# Shaping a nanobody to an antibiotic biosynthesis monooxygenase

The target is an antibiotic biosynthesis monooxygenase from an unclassified Mycobacterium, and the sequence used may be just one domain of it.

Target sequence: MPVTVMLELRLKPDAVQAARELMHRTLQDTREFDGNLRTEVLVDDDDEAHWLIYELWDTVEHDEAYRAFRAGEGKVTELPPLLAAPPVKTRYTASDI

Starting nanobody: QVQLVESGGALVQPGGSLRLSCAASGFTLSDYAARWYRQAPGKEREWVAGMKARTGETSYEDSVKGRFTISRDDARNTVYLQMNSLKPEDTAVYYCNVLGPKYYWGQGTQVTVSS

The predicted pose of the binder on its target:
């Protein structure tokens, strides 16, 4: 069952360009990671420093494997200095509503 | 016991061609994304080309599109980079990379494009 992950990033105002460059490299790996079906960066029309990273994963297990990678060797150590607040990650399952 | 071994790097004149190989052992290469990176002197390592695991979908850095082709031979557990129309700016150490539960890297192979 596919799952959707939303990762909310709030960047420091002066870090937006650095974050664009970092995430361009970082999300190349994300899109190629086993089970990633789609990954997109959504930028708030009213605040260029406020992003949502939309990720679609084939299964919960694929999402969990990716998170384990990012907690270990795949840690993106350049990202925390660019953030004004901690990232917020939420996982969703599509509803039949 | 996971190993990636690149080969095929050489000195070649501008406009020439080379094929790089990366033989994998200790795992099934097609289960994971296979990639090529390169690092020129004094620069950071950069992604060049990638191939997704299950689908084999390929992608390329803009400066190599149309000149480089990534491919995989599942029977030989090997990924290749065919490089055509080589330019001096392609001079670098080329690294094979596999993105599985973690990053796996080869030792690199030197490509030099010079008259």
């Amino acid at each position: 069952m596919p799952v959707t992950v939303m990762l909310e990033l709030r960047l420091k105002p002066d870090a937006v360009q650095a974050a664009r460059e970092l995430m361009h490299r970082t999300l190349q790996d994300t899109r190629e990671f086993d089970g990633n079906l789609r990954t997109e960066v959504l930028v708030d029309d009213d605040d260029e420093a406020h992003w949502l990273i939309y990720e679609l994963w084939d299964t919960v297990e694929h999402d969990e494997a990716y998170r384990a990678f990012r907690a270990g060797e795949g840690k993106v150590t350049e990202l925390p200095p660019l953030l004004a607040a901690p990232p917020v990650k939420t996982r969703y399952t599509a509803s039949d509503i | 016991q996971v190993q990636l071994v690149e080969s095929g790097g050489a000195l070649v004149q501008p406009g020439g061609s080379l094929r790089l190989s990366c033989a994998a052992s200790g795992f099934t290469l097609s289960d994971y994304a296979a990639r090529w990176y390169r690092q020129a002197p004094g620069k950071e390592r950069e992604w060049v080309a990638g191939m997704k695991a299950r689908t084999g979908e390929t992608s390329y850095e803009d400066s190599v599109k149309g000149r480089f082709t990534i491919s995989r031979d599942d029977a030989r557990n090997t990924v290749y980079l065919q490089m055509n129309s080589l330019k001096p700016e392609d001079t670098a150490v080329y690294y094979c990379n596999v993105l599985g539960p973690k990053y796996y890297w080869g030792q690199g192979t030197q490509v030099t494009v010079s008259s």

The target's site comprises Gln28, Asp29, Arg31, Glu32, Phe69 and Arg70 in helices, with Phe33, Asp34, Glu73 and Gly74 in loops. Numbering runs sequentially along each chain and follows no antibody scheme.

The nanobody begins by contacting the target through Ala33 and Arg35 in CDR1, framework Trp47, Arg54 in CDR2, and Leu99, Lys102 and Tyr103 in CDR3. Every mutation is made in the nanobody, and each variant is built on the running best and compared with it. All structures and outcomes here are computed predictions, untested by experiment.

## 1. What does Ser30Arg/Lys102Gly do?

It gives a predicted loss, and the variant has no reliable placement on the target. Ser30 in CDR1 has no steady contact to lose, whereas Lys102 rests against the target's Glu73. Glycine removes that long, positive side chain, which may matter, though the new arginine could also be responsible.

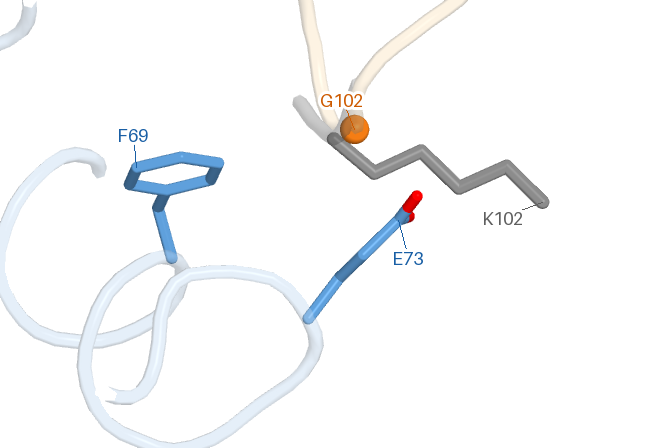
Lys102Gly beside the target's Phe69 and Glu73, with the old side chain gray, the new one orange and target residues blue. In every panel, a dashed line is a polar contact in that particular model; a bond that most other predictions lack is treated as absent in the text.

## 2. How does Gly100Ala fare?

Predicted affinity is far lower. Gly100 in CDR3 only grazes the target's Phe33, and with alanine the docking becomes uncertain. So light a contact does not explain the loss. Perhaps the loop needs a backbone shape that glycine adopts more easily than other residues.

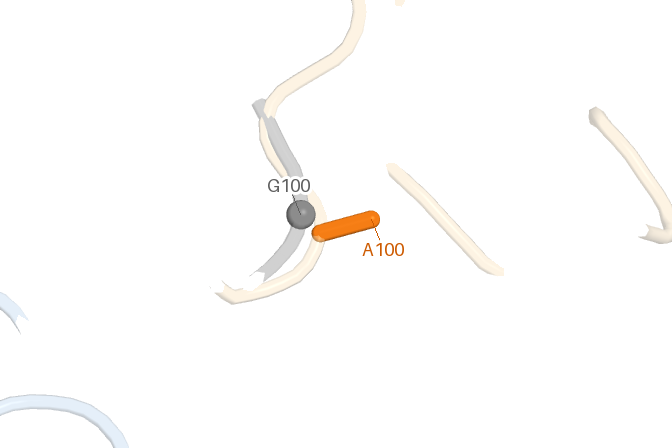
Gly100Ala in close-up, with no target residue near enough to be drawn.

## 3. What follows from Arg54Ile/Tyr103Arg?

A large predicted loss follows, with no dependable model of the complex. Arg54 forms salt bridges with the target's Asp34 and Asp58, which isoleucine cannot do. Tyr103 hydrogen-bonds to Asp29 and lies against Asp29, Phe69 and Glu73, using a flat ring that arginine lacks. Either change could be costly.

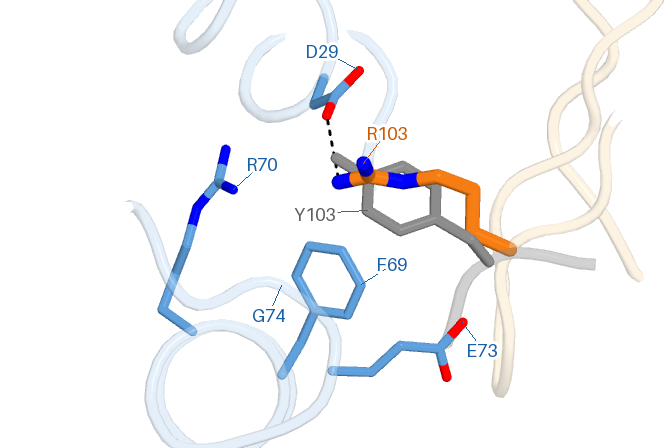
Tyr103Arg with the target's Asp29, Phe69, Arg70, Glu73 and Gly74.

## 4. What is the effect of Gly50Asn?

This mutation is predicted to be very damaging. Gly50 in CDR2 just brushes the target's Glu32. Asparagine could in principle donate a hydrogen bond to that carboxylate, yet the variant finds no convincing position. Its amide may be too bulky for the space.

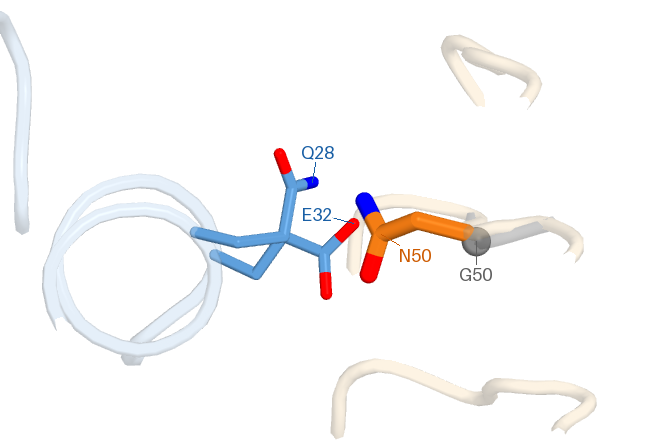
Gly50Asn, laid onto the earlier design's pose, with the target's Gln28 and Glu32.

## 5. Where does Arg35Ile leave the design?

It is predicted to bind much more weakly. Arg35 packs against the target's Glu32 and forms salt bridges with both Asp29 and Glu32. Isoleucine is shorter and uncharged, and the model can no longer place the nanobody with confidence. The two acids probably need their positive partner.

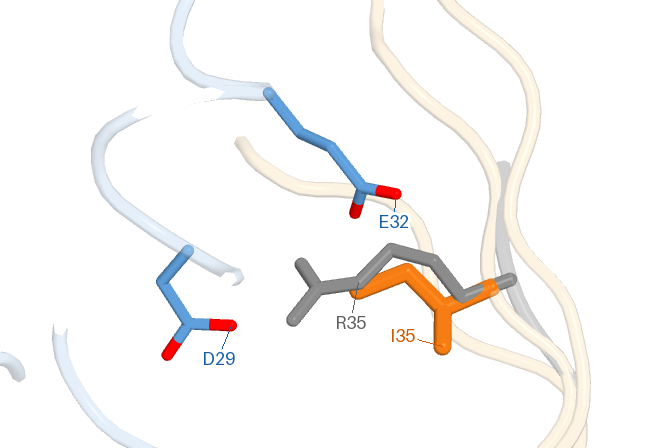
Arg35Ile, superposed on the earlier design's pose, beside the target's Asp29 and Glu32.

## 6. How does Asp31Glu/Tyr103Trp compare?

The pair is far inferior by the score, and its binding position is unresolved. Asp31 in CDR1 has only a glancing contact with the target's Asp34, and glutamate keeps a negative charge near that acid. Tryptophan enlarges the ring at 103 and drops the hydroxyl, a likely donor to the target's Asp29. Their separate effects are unknown. The starting design is still the running best.

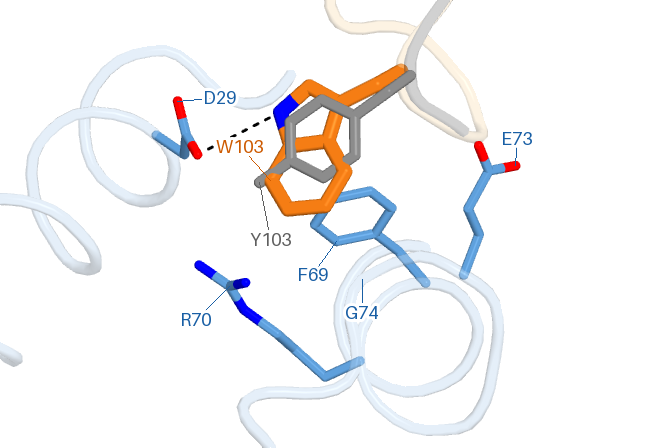
Tyr103Trp among the target's Asp29, Phe69, Arg70, Glu73 and Gly74.

## 7. What comes of Asp31Gln/Ala53Pro?

The result is a predicted gain, and both mutations are carried forward. Gln31 still only skims the target's Asp34, but without a like charge. In CDR2, Ala53 has no steady contact, while Pro53 settles against the target's Glu32.

Nearby, the nanobody's Leu99 gains packing with Glu32 as Arg35 loses it, and Arg54 gives up its bridge to Asp58. Less repulsion, added packing or a stiffer loop could each help, and neither mutation can take the credit alone.

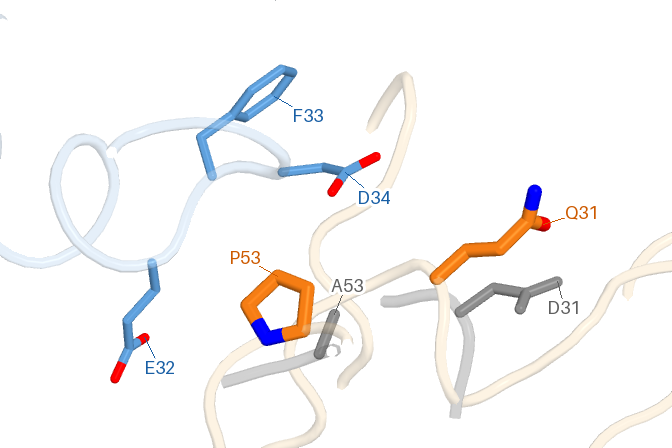
Asp31Gln/Ala53Pro with the target's Glu32, Phe33 and Asp34.

## 8. What does Gly50Ser do?

Predicted affinity is much higher, making this variant the running best. Where glycine scarcely reaches the target's Glu32, serine forms a hydrogen bond with it. A hydroxyl is a good donor to a carboxylate, and serine probably delivers one without the crowding suspected for asparagine.

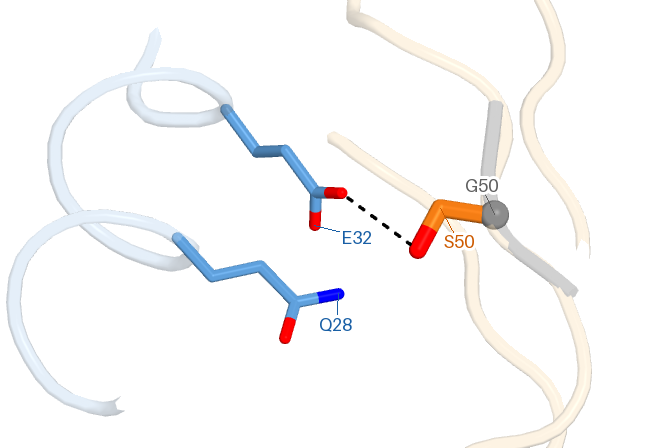
Gly50Ser next to the target's Gln28 and Glu32.

## 9. How does Ser50Thr fare?

It is predicted to bind more weakly, so serine stays. Threonine keeps the hydrogen bond to the target's Glu32 and adds packing against it, but the nanobody's Pro53 loses its own contact with that residue. The extra methyl group may disturb the fit around Glu32, so a new contact need not be a net benefit.

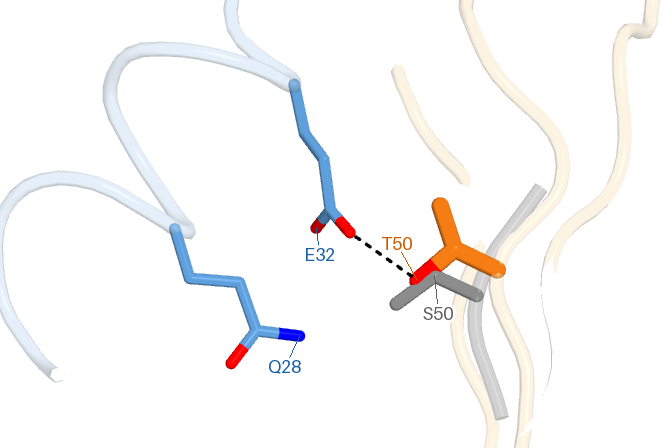
Ser50Thr next to the target's Gln28 and Glu32.

## 10. What happens with Ser50Arg/Lys102Thr?

The prediction is a large loss. Arg50 replaces serine's hydrogen bond to the target's Glu32 with a salt bridge and packing. Lys102, which in the running best both lies against Glu73 and forms a salt bridge with it, gives way to a threonine that makes only a hydrogen bond.

The nanobody's Tyr103 gains contact with Glu73, but Trp47 leaves Gln28, and Pro53 leaves Glu32 and Asp34. Arginine's bulk may push its neighbors away, though the lost lysine could contribute too.

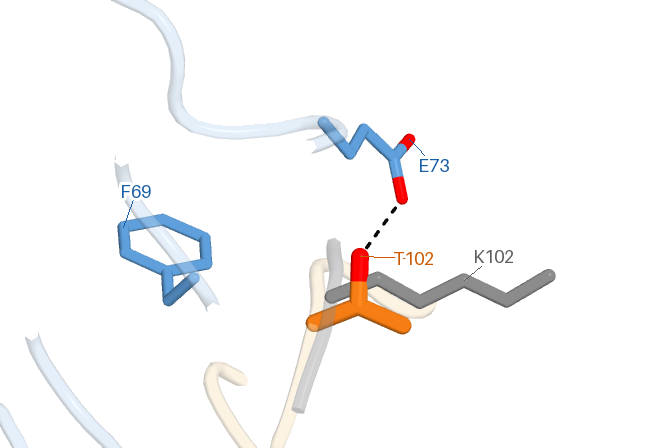
Lys102Thr beside the target's Phe69 and Glu73.

## 11. What is the effect of Pro53Thr/Leu99Asp?

Together they are predicted to be highly damaging, and no trustworthy complex emerges. Pro53 sits against the target's Glu32 and Asp34, while Leu99 nestles among Asp29, Glu32, Phe33 and Phe69. Threonine gives up proline's rigidity, and aspartate would put a negative charge among two acids and two aromatic rings. Both are plausible causes.

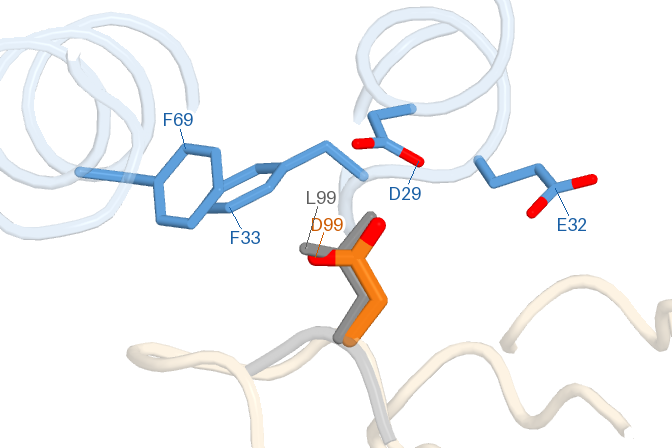
Leu99Asp, laid onto the earlier design's pose, with the target's Asp29, Glu32, Phe33 and Phe69.

## 12. Where does Pro53Glu lead?

It leads to far lower predicted affinity and an uncertain docking. The proline ring that lies against the target's Glu32 and Asp34 becomes a flexible, negative side chain. Repulsion from those acids is a likely cost, and the loop may also miss proline's constraint.

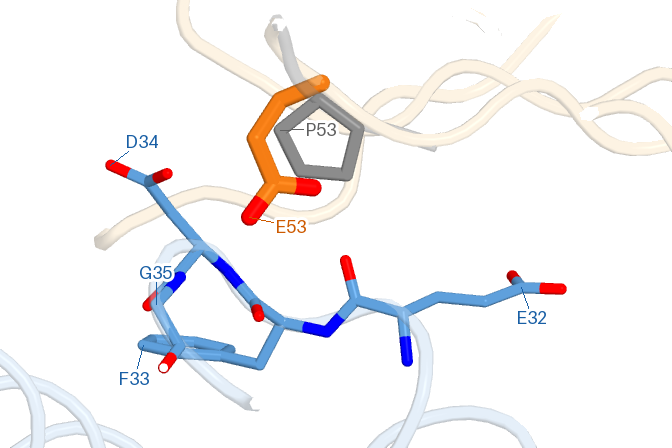
Pro53Glu, placed on the earlier design's pose, near the target's Glu32, Phe33, Asp34 and Gly35.

## 13. How does Ser50Ile compare?

By the score it is greatly inferior, and the nanobody has no well-defined placement. Isoleucine cannot replace serine's hydrogen bond to the target's Glu32, and it brings a larger, branched hydrocarbon next to a carboxylate. Both size and polarity appear to count here.

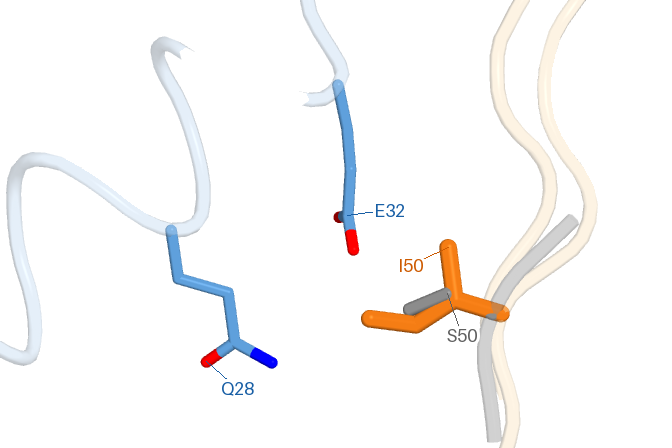
Ser50Ile with the target's Gln28 and Glu32.

## 14. What does Ser50Asn/Gly100Ser bring?

It brings a large predicted loss, without a reliable binding geometry. Ser50's hydroxyl, bonded to the target's Glu32, becomes a larger amide. Gly100, which lightly touches Phe33 and Phe69, acquires a side chain. Asparagine at 50 and alanine at 100 each fare poorly alone on the starting design, so both positions may contribute.

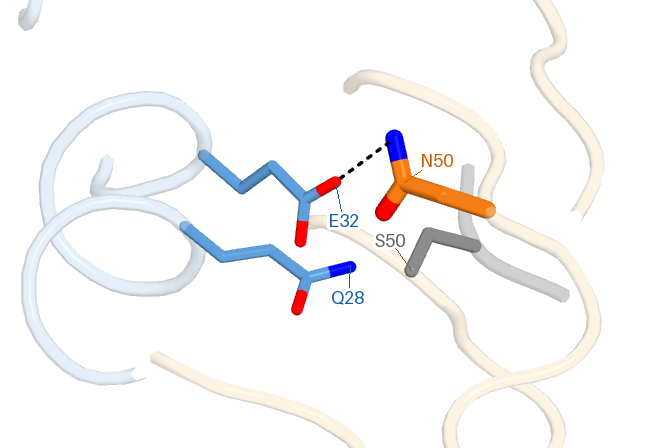
Ser50Asn with the target's Gln28 and Glu32.

## 15. What comes of Ala33Pro/Arg54Lys?

This variant is predicted to bind far more weakly. Both positions keep their contacts: Pro33 lies against the target's Glu32 as alanine does, and Lys54 retains the salt bridge to Asp34. The losses fall elsewhere, as the nanobody's Pro53 parts from Glu32 and Asp34, and Leu99 from Glu32. Either mutation might shift the loops enough to loosen this packing.

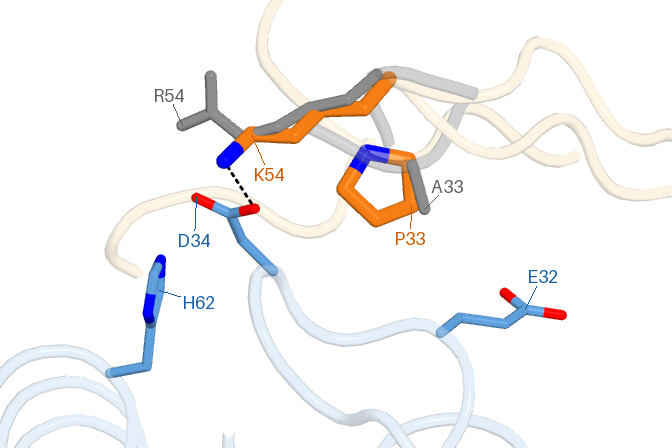
Ala33Pro/Arg54Lys with the target's Glu32, Asp34 and His62.

## 16. How does Leu99Tyr fare?

Predicted affinity drops steeply, and the model cannot settle on a complex. Leucine fits among the target's Asp29, Glu32, Phe33 and Phe69. An aromatic ring might seem a good partner for two phenylalanines, but tyrosine is longer and stiffer, and probably does not fit the same space.

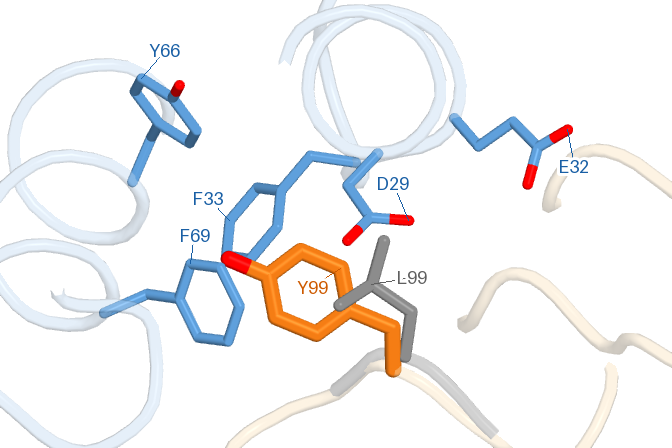
Leu99Tyr, laid onto the earlier design's pose, among the target's Asp29, Glu32, Phe33, Tyr66 and Phe69.

## 17. What does Leu99Ser do?

It is predicted to be severely damaging, again leaving the docking in doubt. Small, polar serine offers little of the hydrophobic surface that leucine presents to the target's Phe33 and Phe69. Taken with tyrosine, it suggests that this spot needs a nonpolar side chain of about leucine's size.

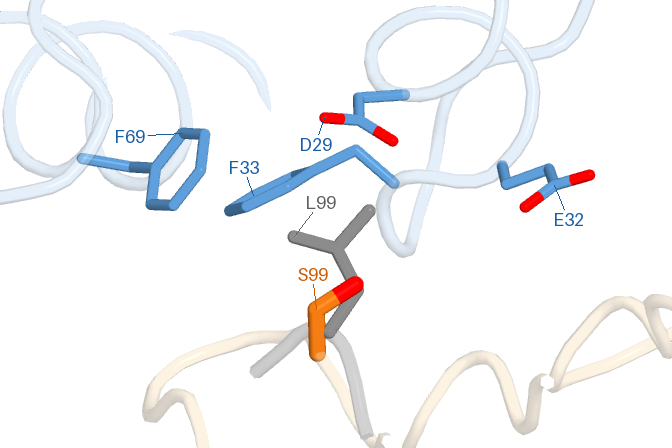
Leu99Ser, superposed on the earlier design's pose, with the target's Asp29, Glu32, Phe33 and Phe69.

## 18. What follows from Arg35Tyr/Lys102Ser?

The predicted loss is large, and no credible placement is found. The mutations remove two positive charges, those pairing Arg35 with the target's Asp29 and Glu32, and Lys102 with Glu73. Hydroxyl groups can make hydrogen bonds but cannot balance those acids. The earlier Arg35Ile result suggests that losing the arginine could be enough.

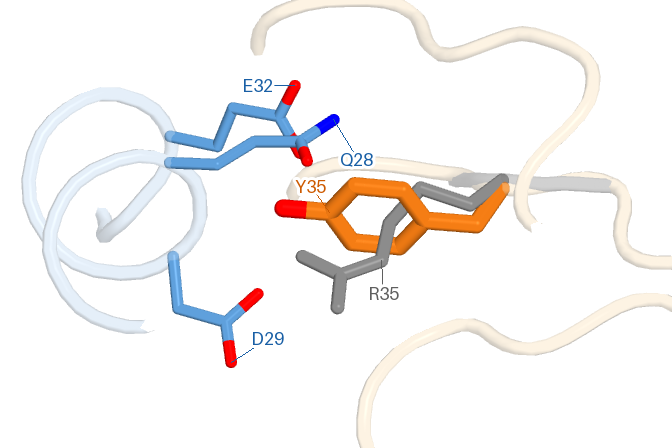
Arg35Tyr, laid onto the earlier design's pose, near the target's Gln28, Asp29 and Glu32.

## 19. What is the effect of Ala33Asn?

Predicted affinity is much lower, with no clear binding position. Ala33's methyl group sits against the target's Glu32, which the nanobody's Arg35, Ser50, Pro53 and Leu99 also contact. There is probably little room for an amide in such close quarters.

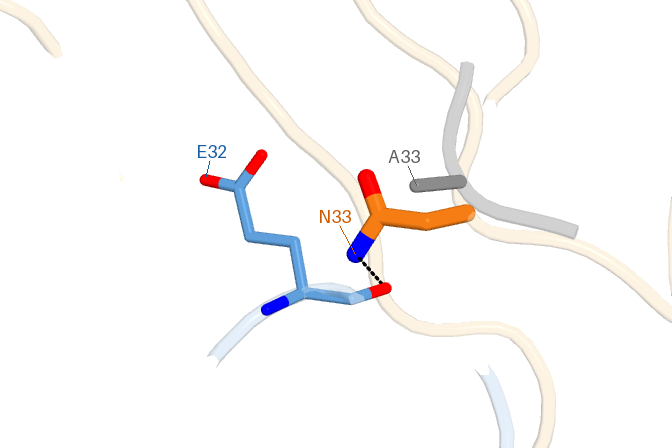
Ala33Asn beside the target's Glu32.

## What does this target want from a binder?

The best design overall is variant 8, carrying Asp31Gln/Gly50Ser/Ala53Pro. It is predicted to bind much more tightly than the starting nanobody, and its interface is modelled with confidence.

Final nanobody: QVQLVESGGALVQPGGSLRLSCAASGFTLSQYAARWYRQAPGKEREWVASMKPRTGETSYEDSVKGRFTISRDDARNTVYLQMNSLKPEDTAVYYCNVLGPKYYWGQGTQVTVSS

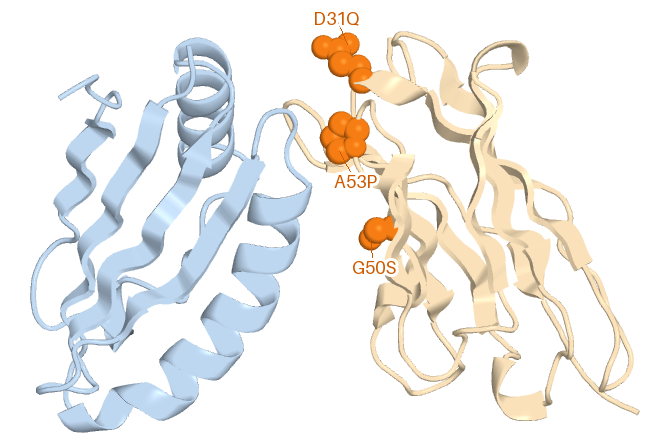
The whole final complex, with the target pale blue, the nanobody pale orange and the side chains that differ from the start as orange spheres.

The predictions favor a binder that closely surrounds the target's Glu32. That takes a positive arginine at 35, bridging to both Glu32 and Asp29, a small alanine at 33, and a compact hydrogen-bond donor at 50, where serine outperforms every alternative tried. Proline at 53 lies against Glu32 and Asp34, although its gain is seen only together with neutral glutamine at 31.

Leucine at 99 supplies a medium-sized hydrophobic side chain for the target's Phe33 and Phe69, and glycine is preferred next door at 100. Around this core, the nanobody's Arg54 and Lys102 pair with the target's Asp34 and Glu73, Tyr103 hydrogen-bonds to Asp29 and packs against Phe69, and Trp47 meets Gln28. These four are less firmly established, since the first three are mutated only in pairs and Trp47 not at all.

The predictions argue against removing the positive charge at 35, adding negative charge near the target's acids, making 99 polar or much larger, and putting more bulk at 33, 50 or 100.